The target was a DUF45 domain-containing protein from Thermoprotei. Its binding site comprised a helix, the loop following it and parts of neighbouring helices.

Target sequence: MRDRSLESFKEVIKKILDAYRLQLGVDEDVKIKIRRYRTRAAFSNIKTKTIYINKELLDLGEETLKYLILHELIHIKLNTKYHNGEFHSILSRFISPEEITIIRRNISERLLKIKS

Starting binder, a nanobody of 119 residues: QVKLEESGGGLVQAGRSLRLSCAASEHTSSINVMGWFRQAPGKERESVAVINLSTGFTSYADSVKGRFTISRDNAKKTLYLQMNSLKPEDTAVYYCAADGKGSRRSRSWGQGTQVTVSS

Here is the predicted structure of the unmutated complex.
């Protein structure tokens, strides 16, 4: 049961990733790894072009997945871990600050529950 | 190599609608994602909308959300952009783009179609 659910999320994530790769002009292949974390929502390894997504966040809805993937893909596109002006300029083209606030709150609430 | 041809551009008054089409030919089974981009005079090319052809997943630039709709013809690899409530700021050359499947992307571009929105 969990394997089928995880496989379904992997397919959704790949579809979102491939769409954003076109939108951002990211030509390189980008790997997705899904791992369980207590305090991290997602992160990326820029050298290996790998995005890590917290398994505990997969069922928070498509908008959360879009945000996590886009956020990390921008780091790969810009080849930097910093949230500089260009990072924010790209992110704001696709997700409004109001939406980001709601998404981040939902992520924080889920991560607090995992601690129990 | 995927070949892309845009059509449907033209001159239109603000507040009205246009529908752009993009016909894909050759190697169409290898297409994973398609999208619309635009470039206004003196500006960089920007993404407008994208669709993943296998699931229908879409993403829009915030500036066009609620006004533009990307879609596809199920029987053909024809991409559409329905543009409602047009503004002078939407004036640009609109380009269709496609990414193929595989580890290294081979992006194809159309030649563009001009959209001009008069006030």

Numbering is sequential along each chain and follows no antibody scheme. All structures were modelled, and the effects on binding are estimates that no experiment has tested.

The site had a nonpolar centre at Ala19 and Leu22, bordered by polar Gln23, basic Lys15 and Arg21, and acidic Asp18 and Asp27. The binder met it with framework residues and all three binding loops, CDR1 to CDR3. Each step altered the best design so far, called the current lead.

## Step 1: p.Arg105Asn

In the binder's CDR3, Arg105 formed a salt bridge with target Asp18 and lay against Arg21 and Asp27, close to the like charges of Lys14 and Arg21. With asparagine, predicted binding was far weaker than the current lead's. No reliable complex emerged, but the shorter, neutral side chain may have lacked the necessary reach or charge.

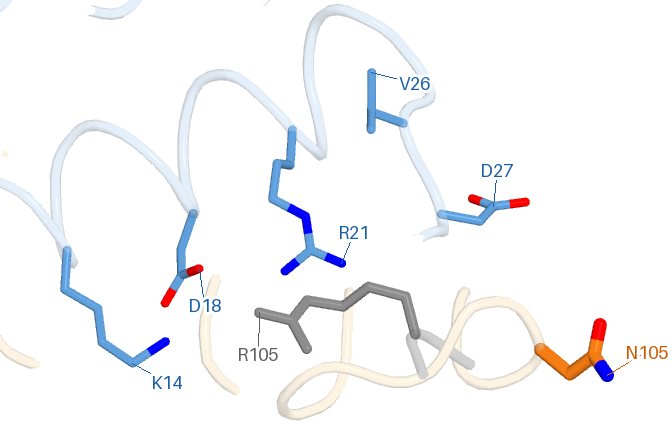
The p.Arg105Asn variant is overlaid on the earlier pose, with the old side chain gray, the new one orange, and target residues including Asp18, Arg21 and Asp27 blue. Each close-up shows one of several predicted models, with close polar atoms joined by dashes; the description keeps to bonds found in a majority of the models.

## Step 2: p.Gly102Asp

Gly102 in CDR3 had no consistent target contact. With aspartate, the binder likely ranked far below the current lead. Its placement was uncertain and contacts offered no explanation, though the loop may have needed glycine's flexibility.

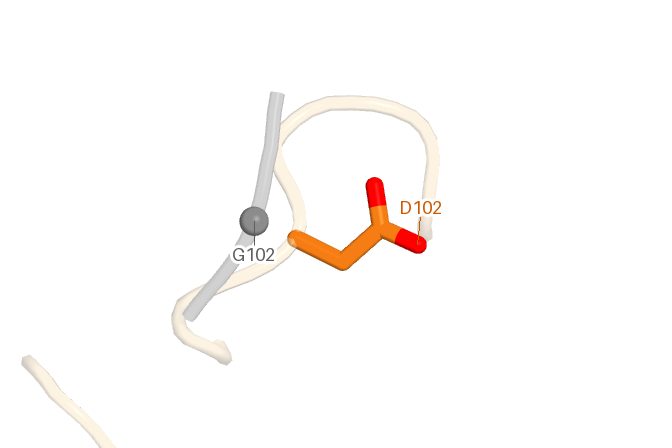
The p.Gly102Asp variant is overlaid on the earlier pose, with no target residue nearby.

## Step 3: p.Gly35Met

Gly35 in CDR1 only grazed target Leu22. The methionine variant may well have bound far less tightly than the current lead. It had no dependable docked position, perhaps because a long side chain could not fit there.

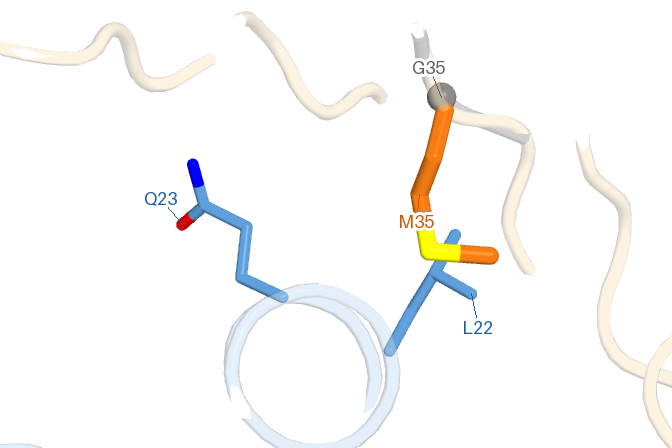
The p.Gly35Met variant is overlaid on the earlier pose beside target Leu22 and Gln23.

## Step 4: p.Val50Trp

Val50 in CDR2 rested against target Ala19, Leu22 and Gln23. The tryptophan variant was predicted to engage far less strongly than the current lead. Its binding mode was unresolved; the large ring probably crowded the centre of the interface.

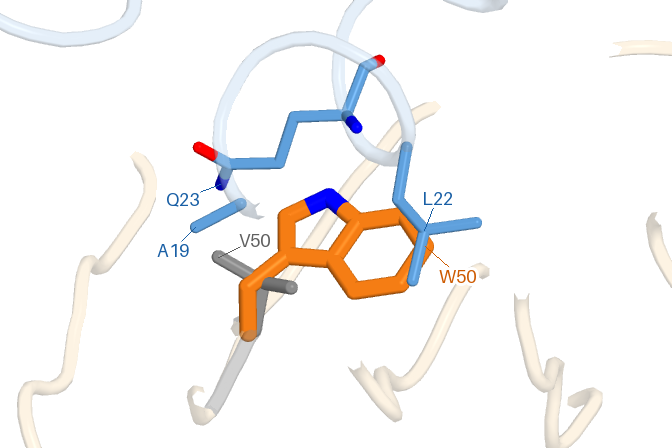
The p.Val50Trp variant is overlaid on the earlier pose beside target Ala19, Leu22 and Gln23.

## Step 5: p.Asn52Trp

Asn52 in CDR2 touched target Lys15 and hydrogen-bonded to its backbone. With tryptophan, computed binding was far weaker than the current lead's. The new contacts could not be trusted, but excess bulk beside the helix was a plausible cause.

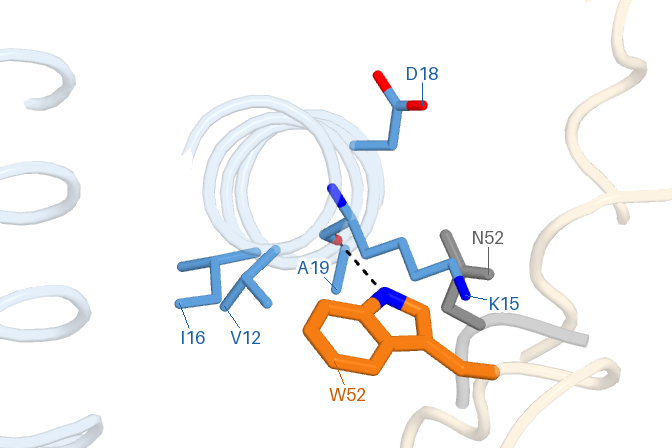
The p.Asn52Trp change is shown with target Lys15, Asp18 and Ala19.

## Step 6: p.Arg105Ile

Isoleucine replaced the CDR3 arginine that paired with target Asp18 and leaned on Arg21 and Asp27. This binder likely ranked far below the current lead. It could not be placed reliably, and a branched hydrocarbon presumably suited this charged patch poorly.

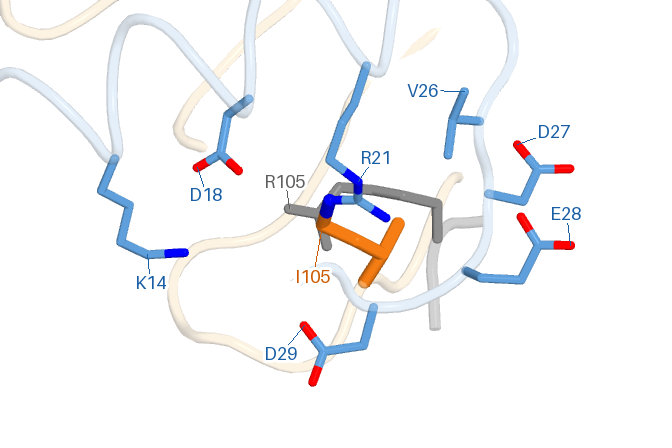
The p.Arg105Ile change is shown with target Asp18, Arg21 and Asp27.

## Step 7: p.Thr55Ser

Thr55 in CDR2 lay against target Lys15; serine retained its hydroxyl but lacked its methyl group. The variant may well have bound far more tightly than the current lead, and it was carried forward.

Ser55 still touched Lys15. Elsewhere, binder Ser59 and Ser103 gained backbone hydrogen bonds to target Gln23 and Arg21, respectively, and binder Asp62 no longer sat near the like charge of target Glu99. Losing the methyl may have let the whole binder settle differently.

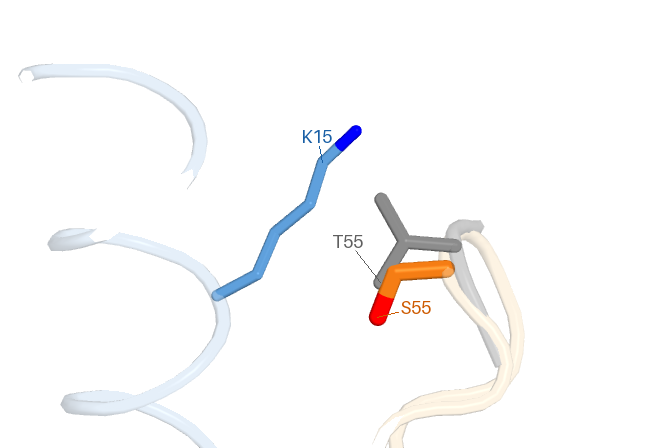
The p.Thr55Ser change is shown with target Lys15.

## Step 8: p.Asp99Glu

Asp99 in CDR3 contacted target Leu22. With the longer glutamate, the binder was predicted to engage less strongly than the current lead. Glu99 formed a salt bridge with target Arg21, but backbone hydrogen bonds from binder Ser103 to Arg21 and binder Arg105 to target Asp27 disappeared. The new charge pair apparently did not repay that disturbance.

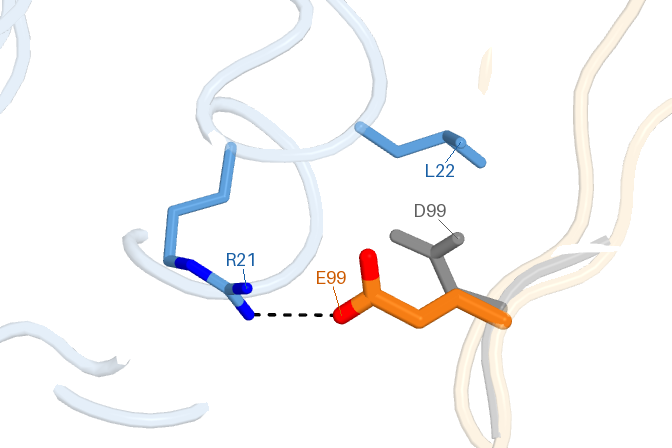
The p.Asp99Glu change is shown with target Arg21 and Leu22.

## Step 9: p.Phe57Pro

Phe57 in CDR2 nestled against target Ile16, Ala19 and Lys66. With proline, modelled binding was far weaker than the current lead's. No convincing complex formed, possibly because proline both removed the aromatic surface and constrained the backbone.

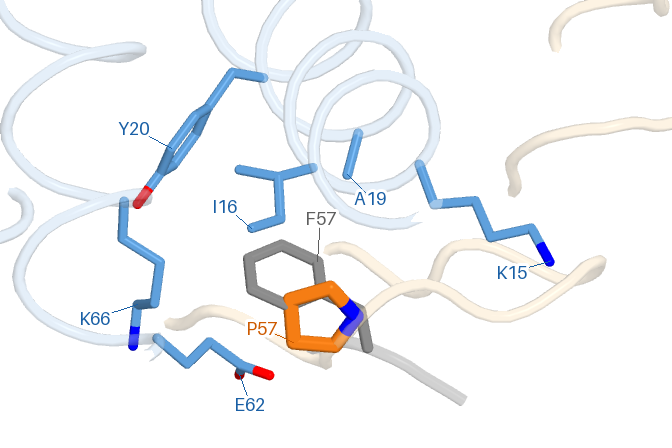
The p.Phe57Pro variant is overlaid on the earlier pose beside target Ile16, Ala19 and Lys66.

## Step 10: p.Arg104Met

Arg104 in CDR3 merely brushed target Asp27 and Glu28. With methionine, the binder likely ranked far below the current lead. Met104 made no lasting contact, and binder Ser59, Ser103 and Arg105 lost backbone hydrogen bonds to the target. Positive charge near the acidic loop may have helped orient the binder.

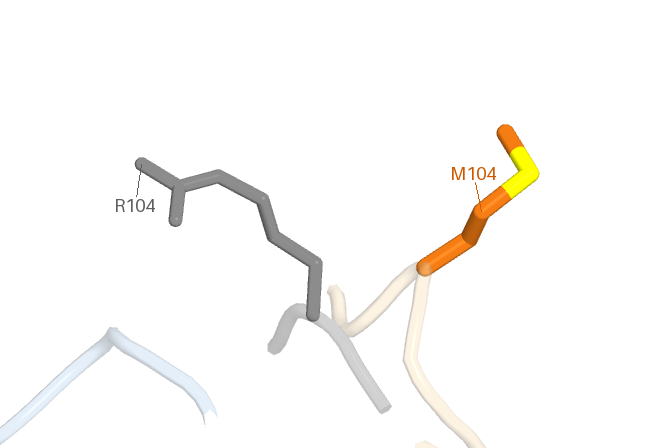
The p.Arg104Met change is shown with the old binder overlaid on the new pose and no target residue nearby.

## Step 11: p.Val33Pro

Val33 in CDR1 sat against target Asp18, Ala19 and Leu22. The proline variant may well have bound far less tightly than the current lead. Its position was uncertain; proline, lacking a backbone amide hydrogen, may have distorted this segment.

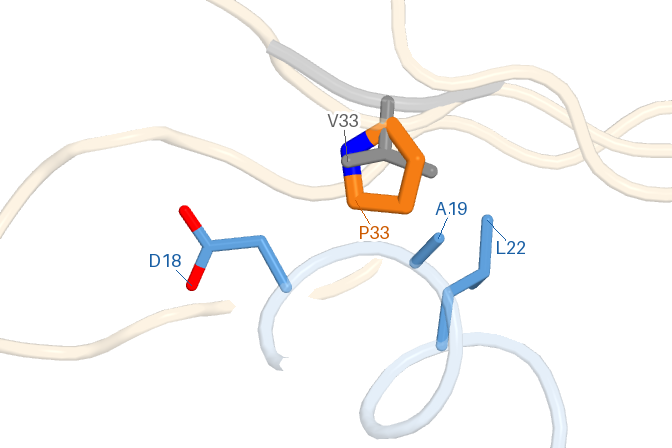
The p.Val33Pro variant is overlaid on the earlier pose beside target Asp18, Ala19 and Leu22.

## Step 12: p.Arg107Phe

Arg107 in CDR3 formed a salt bridge with target Asp27, touched Leu22 and hydrogen-bonded to the Arg21 backbone. The phenylalanine variant was predicted to engage far less strongly than the current lead. Its ring lay across target Arg21, Leu22 and Gly25 to Asp27, but arginine's polar bonds were gone, and binder Arg105 lost its bridge to Asp18. Broader packing apparently could not compensate.

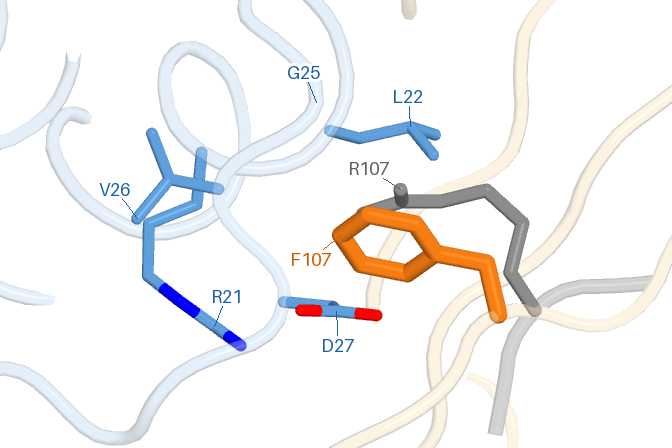
The p.Arg107Phe change is shown with target Arg21, Leu22 and Gly25 to Asp27.

## Step 13: p.Asn52Val

Valine replaced the CDR2 asparagine that hydrogen-bonded to the backbone of target Lys15. Predicted binding was far stronger than the current lead's, and the change was kept alongside p.Thr55Ser.

Val52 settled against target Ala19. Binder Phe37, Phe57 and Asp62 gained contact with target Gln23, Lys15 and Phe94, respectively, while binder Val33 left Ala19 and Ser55 left Lys15. A compact nonpolar group probably matched this helix face better than either polar asparagine or bulky tryptophan.

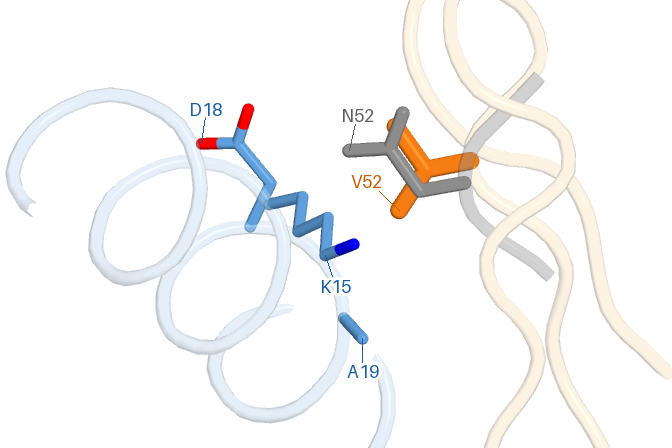
The p.Asn52Val change is shown with target Lys15, Asp18 and Ala19.

## Step 14: p.Arg107Glu

Binder Arg107 now touched target Leu22 and Gly25 and still paired with Asp27. With glutamate, the binder likely ranked below the current lead. Glu107 put a negative charge near Asp27, suggesting repulsion, and binder Asp99 lost contact with Leu22.

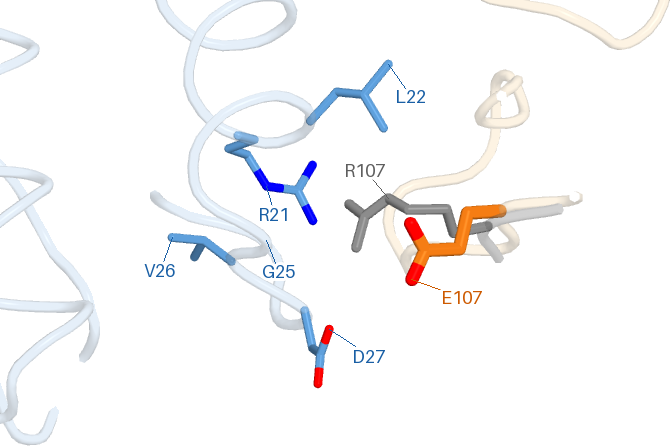
The p.Arg107Glu change is shown with target Leu22, Gly25 and Asp27.

## Step 15: p.Arg105Lys

Binder Arg105 bridged to target Asp18, leaned on Arg21 and shared a backbone hydrogen bond with Asp27. The lysine variant may well have bound about as tightly as the current lead, which was retained. Lys105 kept the Arg21 contact and the backbone bond but not the salt bridge. Given the asparagine and isoleucine results, a long, positive side chain seemed more important than that particular pairing.

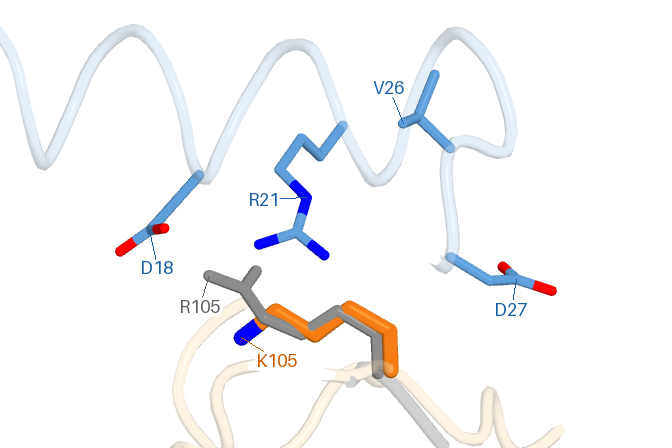
The p.Arg105Lys change is shown with target Asp18, Arg21 and Asp27.

## Step 16: p.Ser103Arg

Ser103 in CDR3 touched target Asp29 and hydrogen-bonded through its backbone to Arg21. The arginine variant was predicted to engage about as strongly as the current lead and was not adopted. Both contacts persisted, suggesting that the backbone mattered more than the side chain.

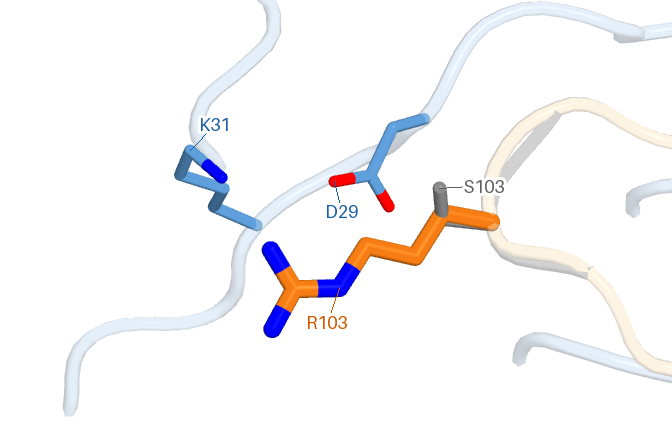
The p.Ser103Arg change is shown with target Asp29 and Lys31.

## Step 17: p.Arg107Leu

Leucine replaced the CDR3 arginine that paired with target Asp27 and touched Leu22 and Gly25. Computed binding was weaker than the current lead's. Leu107 scarcely reached Leu22, and binder Arg105 switched its salt bridge from target Asp18 to Asp27. As with phenylalanine and glutamate, lost positive charge was the likely cost.

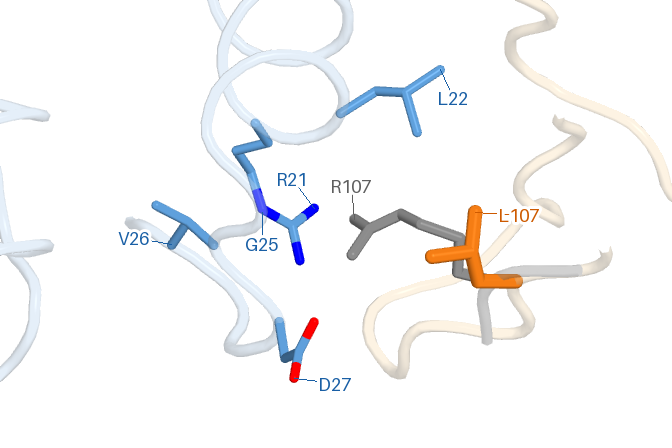
The p.Arg107Leu change is shown with target Leu22, Gly25 and Asp27.

## The resulting design

The best design carried p.Asn52Val + p.Thr55Ser and was predicted to bind far better than the starting nanobody, with a confidently modelled interface.

Final sequence: QVKLEESGGGLVQAGRSLRLSCAASEHTSSINVMGWFRQAPGKERESVAVIVLSSGFTSYADSVKGRFTISRDNAKKTLYLQMNSLKPEDTAVYYCAADGKGSRRSRSWGQGTQVTVSS

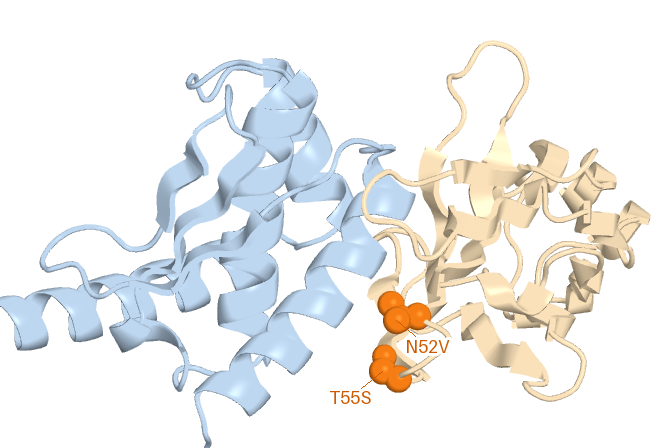
The final complex is shown with the target pale blue, the binder pale orange, and the side chains of p.Asn52Val + p.Thr55Ser as orange spheres.

The predictions favored a binder that covered target Ala19 and Leu22 with compact valines at 33, 50 and 52, flanked by aromatic Phe37 and Phe57, with a small serine at 55. Around this core, binder Asn32 hydrogen-bonded to target Asp18, Ser47 and Ser59 to target Gln23, and Asp62 and Lys65 to the target backbone at Arg93 and Phe94.

Facing the target's acidic loop, they favored a positive CDR3, with arginine at 104 and 107 and either arginine or lysine at 105, while 103 accepted serine or arginine. They disfavored removing the charges at 104, 105 or 107, lengthening Asp99, placing tryptophan at 50 or 52 or proline at 33 or 57, and putting the larger residues tried in place of Gly35 or Gly102.